Sequence changes in a nanobody directed at a DUF1858 domain-containing protein

The target is a DUF1858 domain-containing protein from Bacillota, and the binder is a nanobody, a single antibody domain that reaches its target mainly through three loops, CDR1 to CDR3. Residues in both chains are numbered sequentially from the first one shown.

Target sequence: MMKIIQLNNSLYDICQKHPEVISIMSELGFTHINKPGLLQTAGKVMTIEKGCKMRGIPFDMVAKTFEQHGFTLMED

Starting nanobody sequence: QVQLQESGGGLVQPGGSLRLSCAASGRTSNSDSYSWFRQAPGKEREFVATAFGDDGETFYADSVQGRFTVSRDNAKNTVYLQMNSLKPEDTAVYYCAILNEDDSGEDYLYWGQGTQVTVSS

Folding the sequences together gives this model.
Amino acid sequence: MMKIIQLNNSLYDICQKHPEVISIMSELGFTHINKPGLLQTAGKVMTIEKGCKMRGIPFDMVAKTFEQHGFTLMED
Amino acid sequence: QVQLQESGGGLVQPGGSLRLSCAASGRTSNSDSYSWFRQAPGKEREFVATAFGDDGETFYADSVQGRFTVSRDNAKNTVYLQMNSLKPEDTAVYYCAILNEDDSGEDYLYWGQGTQVTVSS
């Protein structure tokens, strides 16, 4: 079964459906995600791309990491 | 055990500026993150901006990006929201919130009482 992430969804919504995304984002260097209240606040409008851009993480590296964890990233 | 008090709200004409303050008291640290939310009548509370505590990064909702600036003064335990180029759509009660870690390592979100911002000609 394929695990799908819709990239236009918020980090909050993505992590509710796929809790393992929390550890993936932390490994990539977005450690703010480890604070539970951040998902309830900024995470409701932040996307994977916005968080990675904020931390200077190249999106192609991010995409490869998610694919290695069995995710397919979709833009729509 | 954190208390927040917002101030600086008021009535301003479109295109004007206001600076909101949020003073924190109680057990705080520089690692705490501060957020601003706002709520217009009949609408849900919406995210405005965050000043992250760990690295000083900031993040803004698209609707305020480029017009609002969040900053913090750790010596005063105060966070600010500089609001420029104000529009009638910015009319709302503005709430400050702090993400605070207690002695047991648990994170808690504390809210202020809010300050009214009205943008009207």

The site on the target combines helical residues (T31, H32, L38, Q40, T41, A42, V45, K50, M54 and R55) with a loop at K35, P36 and G37 and another at M46. It is therefore partly greasy and partly basic. In the starting model, F52 and F59 of the nanobody's CDR2 lie against target H32, L38 and M54 and against target V45, M46 and K50, respectively. Nanobody D55 and E57, also in CDR2, both pair with target R55 and hydrogen-bond to target H32, while framework D62 forms a salt bridge with target K50. In CDR3, L99 rests on target K35, G37 and L38, and L109 touches target T41, as does framework F37. Framework F47 covers target A42 and V45. All structures, and all effects of sequence changes, are inferred from a structure prediction model's view of the interface; none is measured.

The first candidate carries the mutations E57D in CDR2 and L99P in CDR3. Predicted binding is stronger than for the starting design, and this candidate becomes the parent. E57 had bonded to target H32, packed on target M54 and R55 and paired with R55; the shorter D57 keeps only the hydrogen bond to H32. P99 moves from the old leucine contacts to target P36, and the unchanged S35 gains contact with target T41. The contacts lost at position 57 do not explain the gain, and the two mutations cannot be separated.

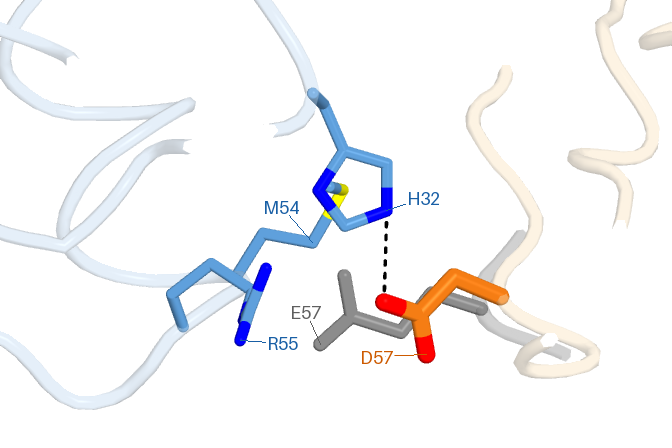
Close-up of E57D, with the old side chain in gray, the new one in orange and target residues H32, M54 and R55 in blue. Throughout, dashed lines are the polar contacts of just the one model drawn; only those that persist from model to model count as bonds in the text.

The next candidate combines S35W in CDR1, T58I in CDR2 and N100F in CDR3. Predicted affinity is far lower, and the parent stands. In the parent, S35 sits against target T41, while T58 and N100 only graze target M54 and P36. The model finds no reliable placement for the variant, so its new contacts cannot be read. Three larger or greasier side chains may be hard to fit at once, but none can be singled out.

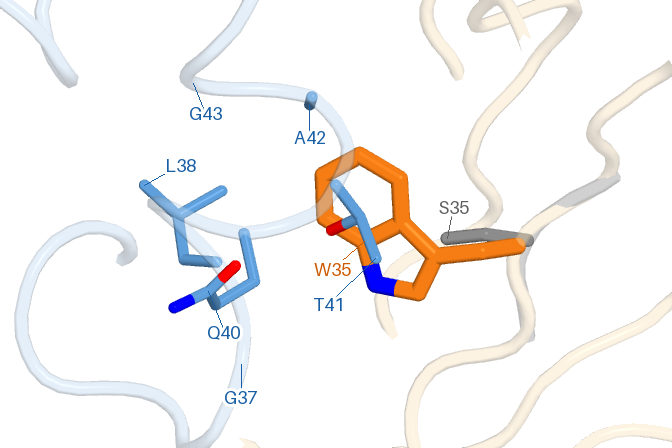
Close-up of S35W, with the variant laid onto the earlier design's pose and target residues including L38, Q40, T41 and A42.

Another candidate pairs F59I in CDR2 with P99A in CDR3. It is predicted to diminish binding severely, and is not carried forward. The parent's F59 spans target A42, V45, M46, K50 and M54; I59 touches only target H32, while residue 99 shifts from target P36 to target Q40. The whole binding pose changes. Isoleucine lacks the flat aromatic ring of phenylalanine, which may weaken the hold on this patch, though P99A could contribute.

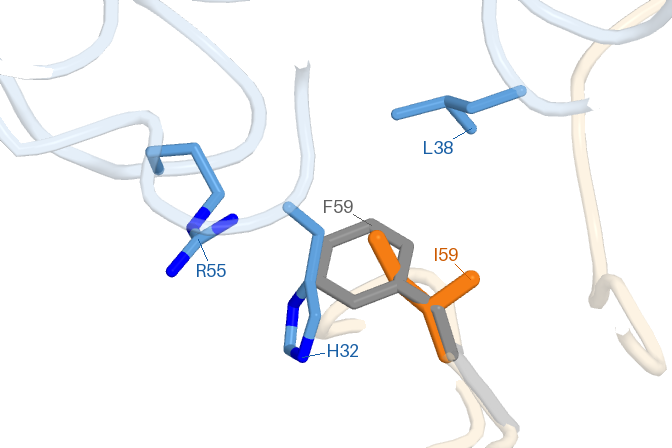
Close-up of F59I, with the old binder laid onto the new pose and target residues H32, L38 and R55.

D57L is then tested alone in CDR2. The candidate underperforms the parent in silico, which therefore remains in place. D57 had hydrogen-bonded to target H32; L57 instead lies against target R55. A likely reason is that leucine can offer neither a hydrogen bond to the histidine nor a negative charge to the nearby arginine.

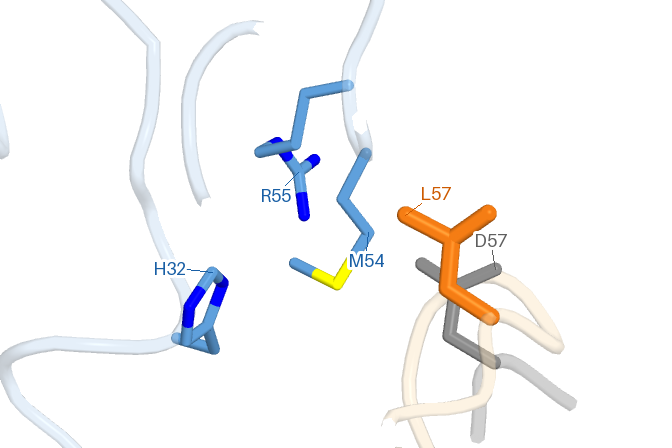
Close-up of D57L, with target residues H32, M54 and R55.

The following candidate brings S33D and S35D in CDR1 together with D55Y in CDR2. Predicted binding is far stronger, and all three mutations pass into the new parent. D33 forms a salt bridge with target K35, which S33 had only grazed. D35 keeps the contact with target T41 and adds a hydrogen bond to it. Y55 gives up the aspartate's hydrogen bond to target H32 but packs on both H32 and R55. Elsewhere, the backbone of S31 hydrogen-bonds to target K35, D57 reaches target M54 and Y108 reaches target Q40. Added negative charge facing a lysine is a plausible part of the gain, but the three mutations are not tested apart.

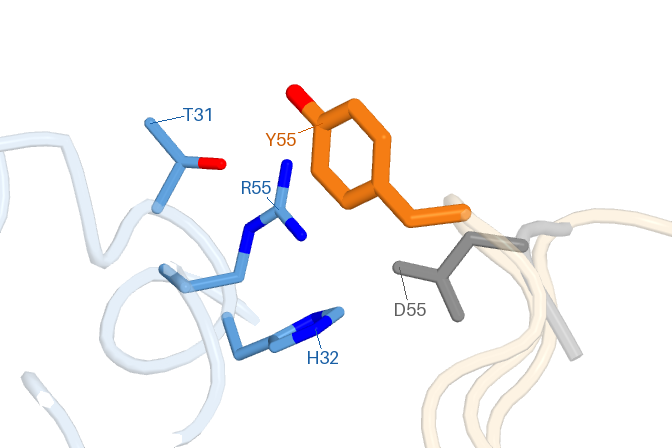
Close-up of D55Y, with target residues T31, H32 and R55.

Y55E in CDR2 and Y108G in CDR3 make up the next candidate. Predicted affinity is lower, so the parent is retained. Y55 had covered target H32 and R55, and Y108 had touched target Q40; neither E55 nor G108 keeps a steady contact, and F59 loses target M54. The loss of two aromatic surfaces fits the result, without showing which matters more.

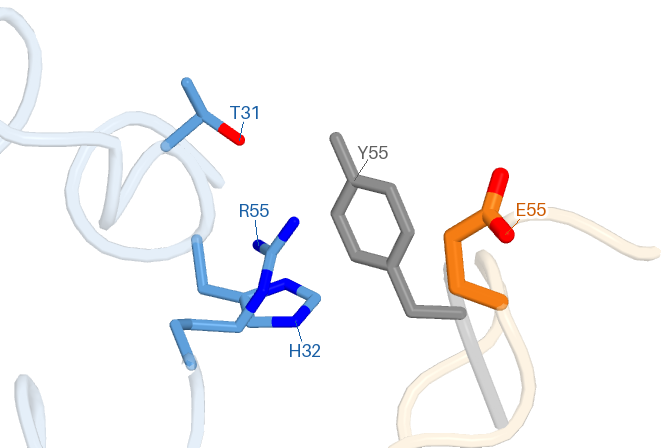
Close-up of Y55E, with target residues T31, H32 and R55.

A further candidate joins S31N in CDR1, F59Y in CDR2 and Y108V in CDR3. It is predicted to be damaging, and the parent does not change. The backbone of N31 still hydrogen-bonds to target K35. Y59 keeps target V45, M46, K50 and M54 but loses A42, and V108 no longer touches target Q40. D35 also loses its hydrogen bond to target T41, despite new contacts from D54 to target H32, from P99 to target G37 and from D107 to target P36. The added hydroxyl of Y59 may suit this largely greasy patch poorly, but the shared changes leave that uncertain.

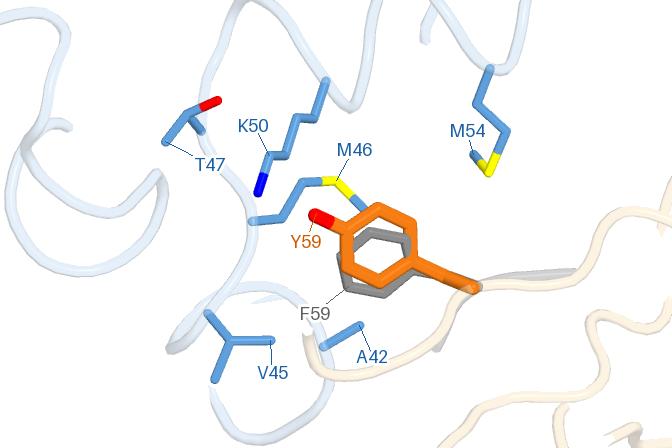
Close-up of F59Y, with target residues including A42, V45, M46, K50 and M54.

S31T in CDR1 and F59I in CDR2 are combined next. The candidate falls far short of the parent in silico and is set aside. The backbone bond from residue 31 to target K35 survives, whereas I59 holds only target V45 and M46, losing A42, K50 and M54. P99 and Y108 also lose their contacts with target P36 and Q40. The smaller, non-aromatic side chain at position 59 probably covers too little of the patch, though S31T is not excluded as a cause.

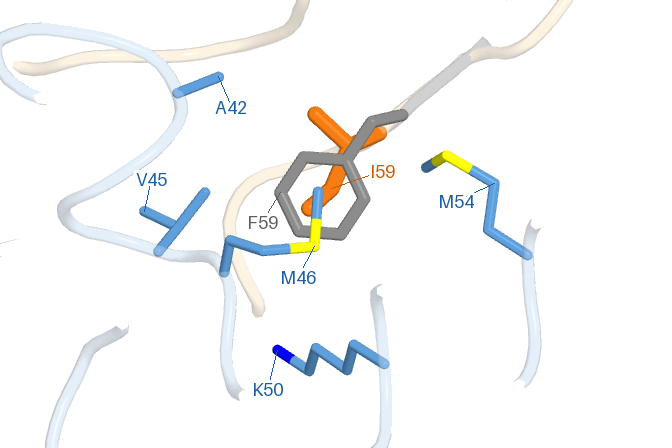
Close-up of F59I, with target residues A42, V45, M46, K50 and M54.

The next candidate contains D33K in CDR1 with F52I and F59L in CDR2. Its predicted binding is much weaker, leaving the parent as it was. The parent's D33 pairs with target K35, F52 packs on target H32, L38 and M54, and F59 covers its usual patch from A42 to M54. The model gives the variant no dependable pose. Lysine at position 33 would put like charges together at target K35, a probable penalty, but both aromatic rings are lost as well.

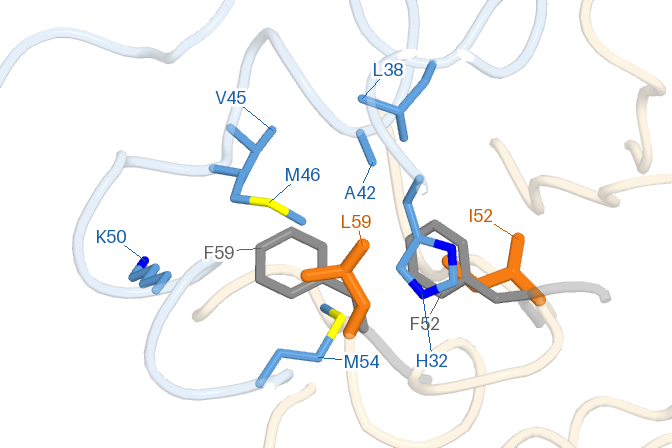
Close-up of F59L and F52I, with the variant laid onto the earlier design's pose and target residues including H32, L38, V45, K50 and M54.

F59W changes CDR2 alone. Predicted affinity drops sharply, and the parent continues unchanged. F59 had packed on target A42, V45, M46, K50 and M54, but the tryptophan variant has no trustworthy placement. Because W59 is aromatic too, ring character alone is not enough; its larger size may be what the patch cannot accept.

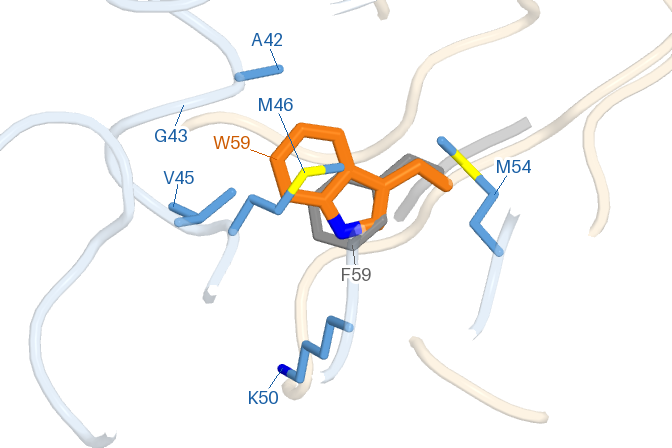
Close-up of F59W, with target residues including A42, V45, M46, K50 and M54.

D33Y is a single mutation in CDR1. It is predicted to diminish binding, so D33 stays in the parent. The salt bridge with target K35 disappears. In its place, Y33 packs on target K35 and L38, and its side chain hydrogen-bonds to the backbone of target P36 and L38. Contacts from D35 and F47 to target T41 and from F59 to target A42 are lost. The new contacts apparently do not make up for losing the negative charge opposite the lysine.

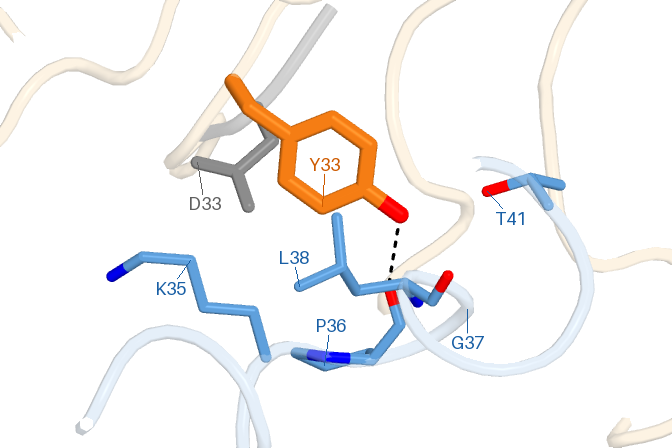
Close-up of D33Y, with target residues K35, P36, G37, L38 and T41.

D57I then tests CDR2 position 57 by itself. Predicted binding is far weaker, and the mutation is not kept. In this parent D57 does more than before: it hydrogen-bonds to target H32, packs on H32 and M54 and forms a salt bridge with target R55. The variant has no confidently modelled interface. Isoleucine has no charge or polar group with which to replace those bonds, a likely cause of the loss.

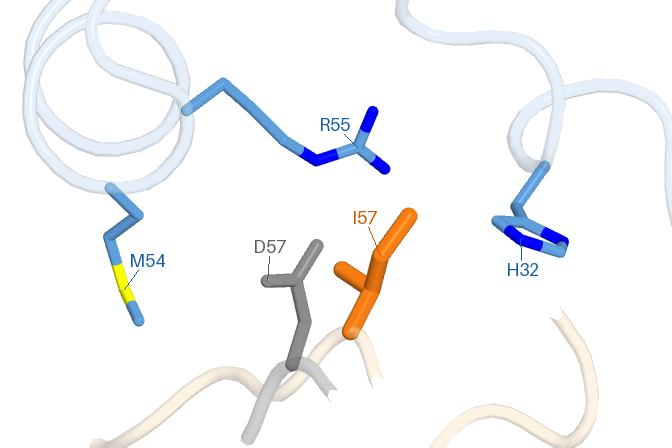
Close-up of D57I, with target residues H32, M54 and R55.

The next candidate carries D57Q and F59Y, both in CDR2. It performs far worse than the parent in silico, which is kept. D57 bonds to target H32 and R55, and F59 packs from target A42 to M54; the variant's pose is too uncertain to show what replaces these contacts. Glutamine is polar but uncharged, so it cannot form the salt bridge with R55, though F59Y may share the blame.

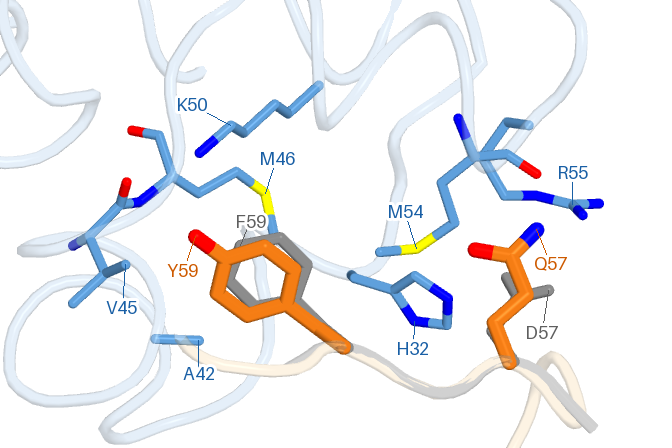
Close-up of F59Y and D57Q, with the variant laid onto the earlier design's pose and target residues including H32, V45, K50, M54 and R55.

Y55L and F59L in CDR2 are joined by P99N in CDR3. This candidate is predicted to be strongly damaging, and none of its mutations is adopted. The parent's Y55 covers target H32 and R55, F59 covers the A42 to M54 patch, and P99 touches target P36. No reliable pose emerges for the variant. Two aromatic rings disappear together, a reasonable explanation that cannot be assigned to either position.

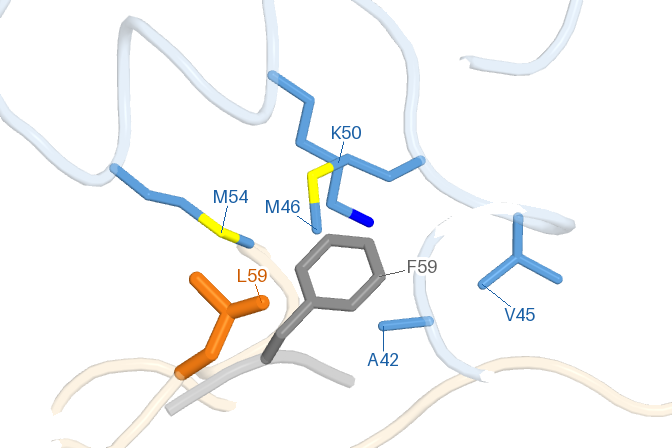
Close-up of F59L, with target residues A42, V45, M46, K50 and M54.

F52M is examined alone in CDR2. Predicted affinity is much lower, and F52 is retained. F52 packs on target H32, L38 and M54, while the methionine variant has no settled placement. Methionine is also hydrophobic, so greasiness by itself seems insufficient here; the aromatic ring probably matters.

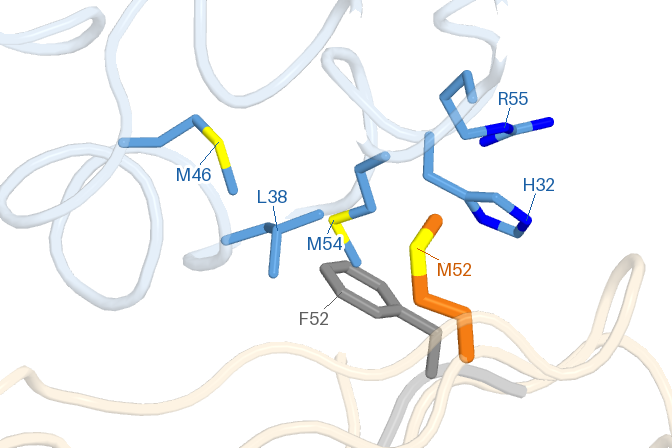
Close-up of F52M, with target residues including H32, L38, M54 and R55.

Another candidate pairs Y55T in CDR2 with P99M in CDR3. Predicted binding is far weaker, and the parent remains. T55 hydrogen-bonds to target H32 and packs on it but loses target R55, while M99 packs on target P36 and G37. D35 loses its hydrogen bond to target T41, F47 its contact with T41, and Y108 its contact with target Q40. Threonine is smaller than tyrosine and has no ring to lay against the arginine, which may contribute alongside P99M.

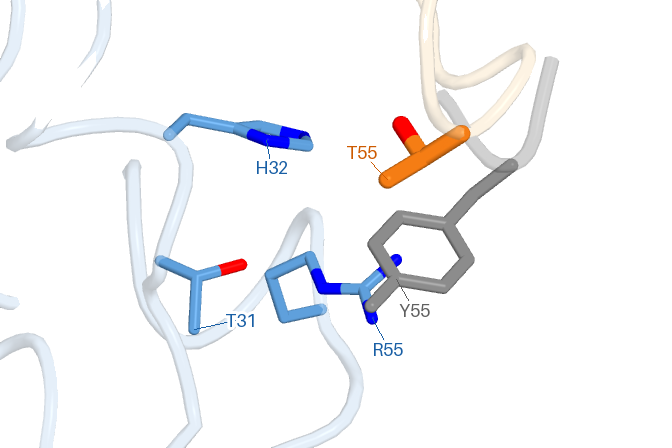
Close-up of Y55T, with target residues T31, H32 and R55.

D107V is a single mutation in CDR3. It is predicted to boost binding, and the candidate becomes the new parent. D107 had no steady contact with the target; V107 packs on target G37 and Q40. P99 moves from target P36 to G37, and Y108 loses Q40. A small hydrophobic side chain plausibly packs here more readily than a charged one.

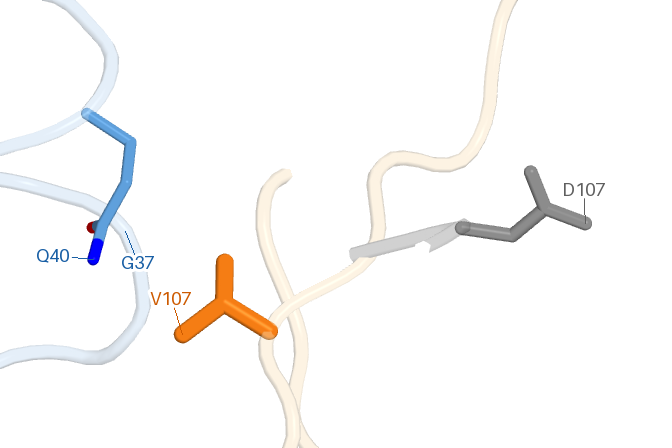
Close-up of D107V, with the old binder laid onto the new pose and target residues G37 and Q40.

This last candidate is the best design overall, with predicted binding far stronger than that of the starting nanobody. It differs by six mutations: S33D, S35D, D55Y, E57D, L99P and D107V. Its interface is modelled with confidence, but whether it binds in reality is unknown.

Final nanobody sequence: QVQLQESGGGLVQPGGSLRLSCAASGRTSNSDDYDWFRQAPGKEREFVATAFGDYGDTFYADSVQGRFTVSRDNAKNTVYLQMNSLKPEDTAVYYCAIPNEDDSGEVYLYWGQGTQVTVSS

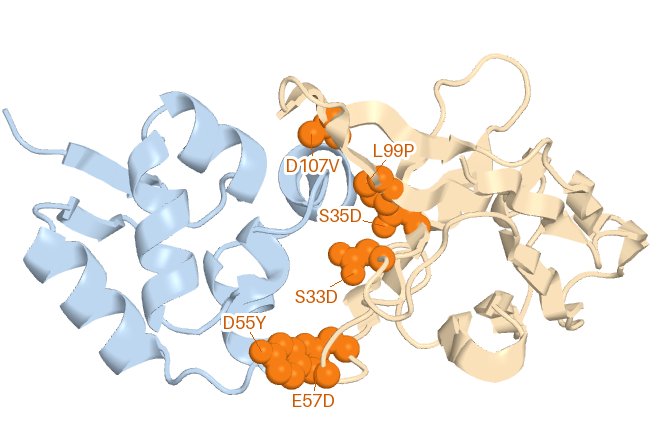
The whole final complex, with the target in pale blue, the binder in pale orange and the side chains that differ from the start as orange spheres.

The predictions favor a binder that meets this target with aromatic side chains on its greasy patches and negative charge opposite its basic residues. Phenylalanine is preferred at nanobody position 59, against target A42, V45, M46, K50 and M54. Tryptophan fails there on its own, and isoleucine, leucine and tyrosine appear only in losing combinations. Phenylalanine is also favored at position 52, against target H32, L38 and M54, where methionine alone is strongly damaging.

Aspartate is the best choice tried at position 57, where it serves target H32 and R55; leucine and isoleucine each fail alone. At position 33, aspartate facing target K35 is preferred to tyrosine, and lysine is best avoided on grounds of charge, though it was tested only alongside other mutations. Tyrosine at position 55, over target H32 and R55, and aspartate at position 35, beside target T41, belong to the most favorable combination, but their separate contributions are unknown.

In CDR3, valine at position 107 is favored against target G37 and Q40. Proline at position 99 is a more tentative preference, since every change there came with others. The predictions thus advise against trimming or enlarging the central aromatic side chains, and against replacing the acidic residues that face target K35 and R55.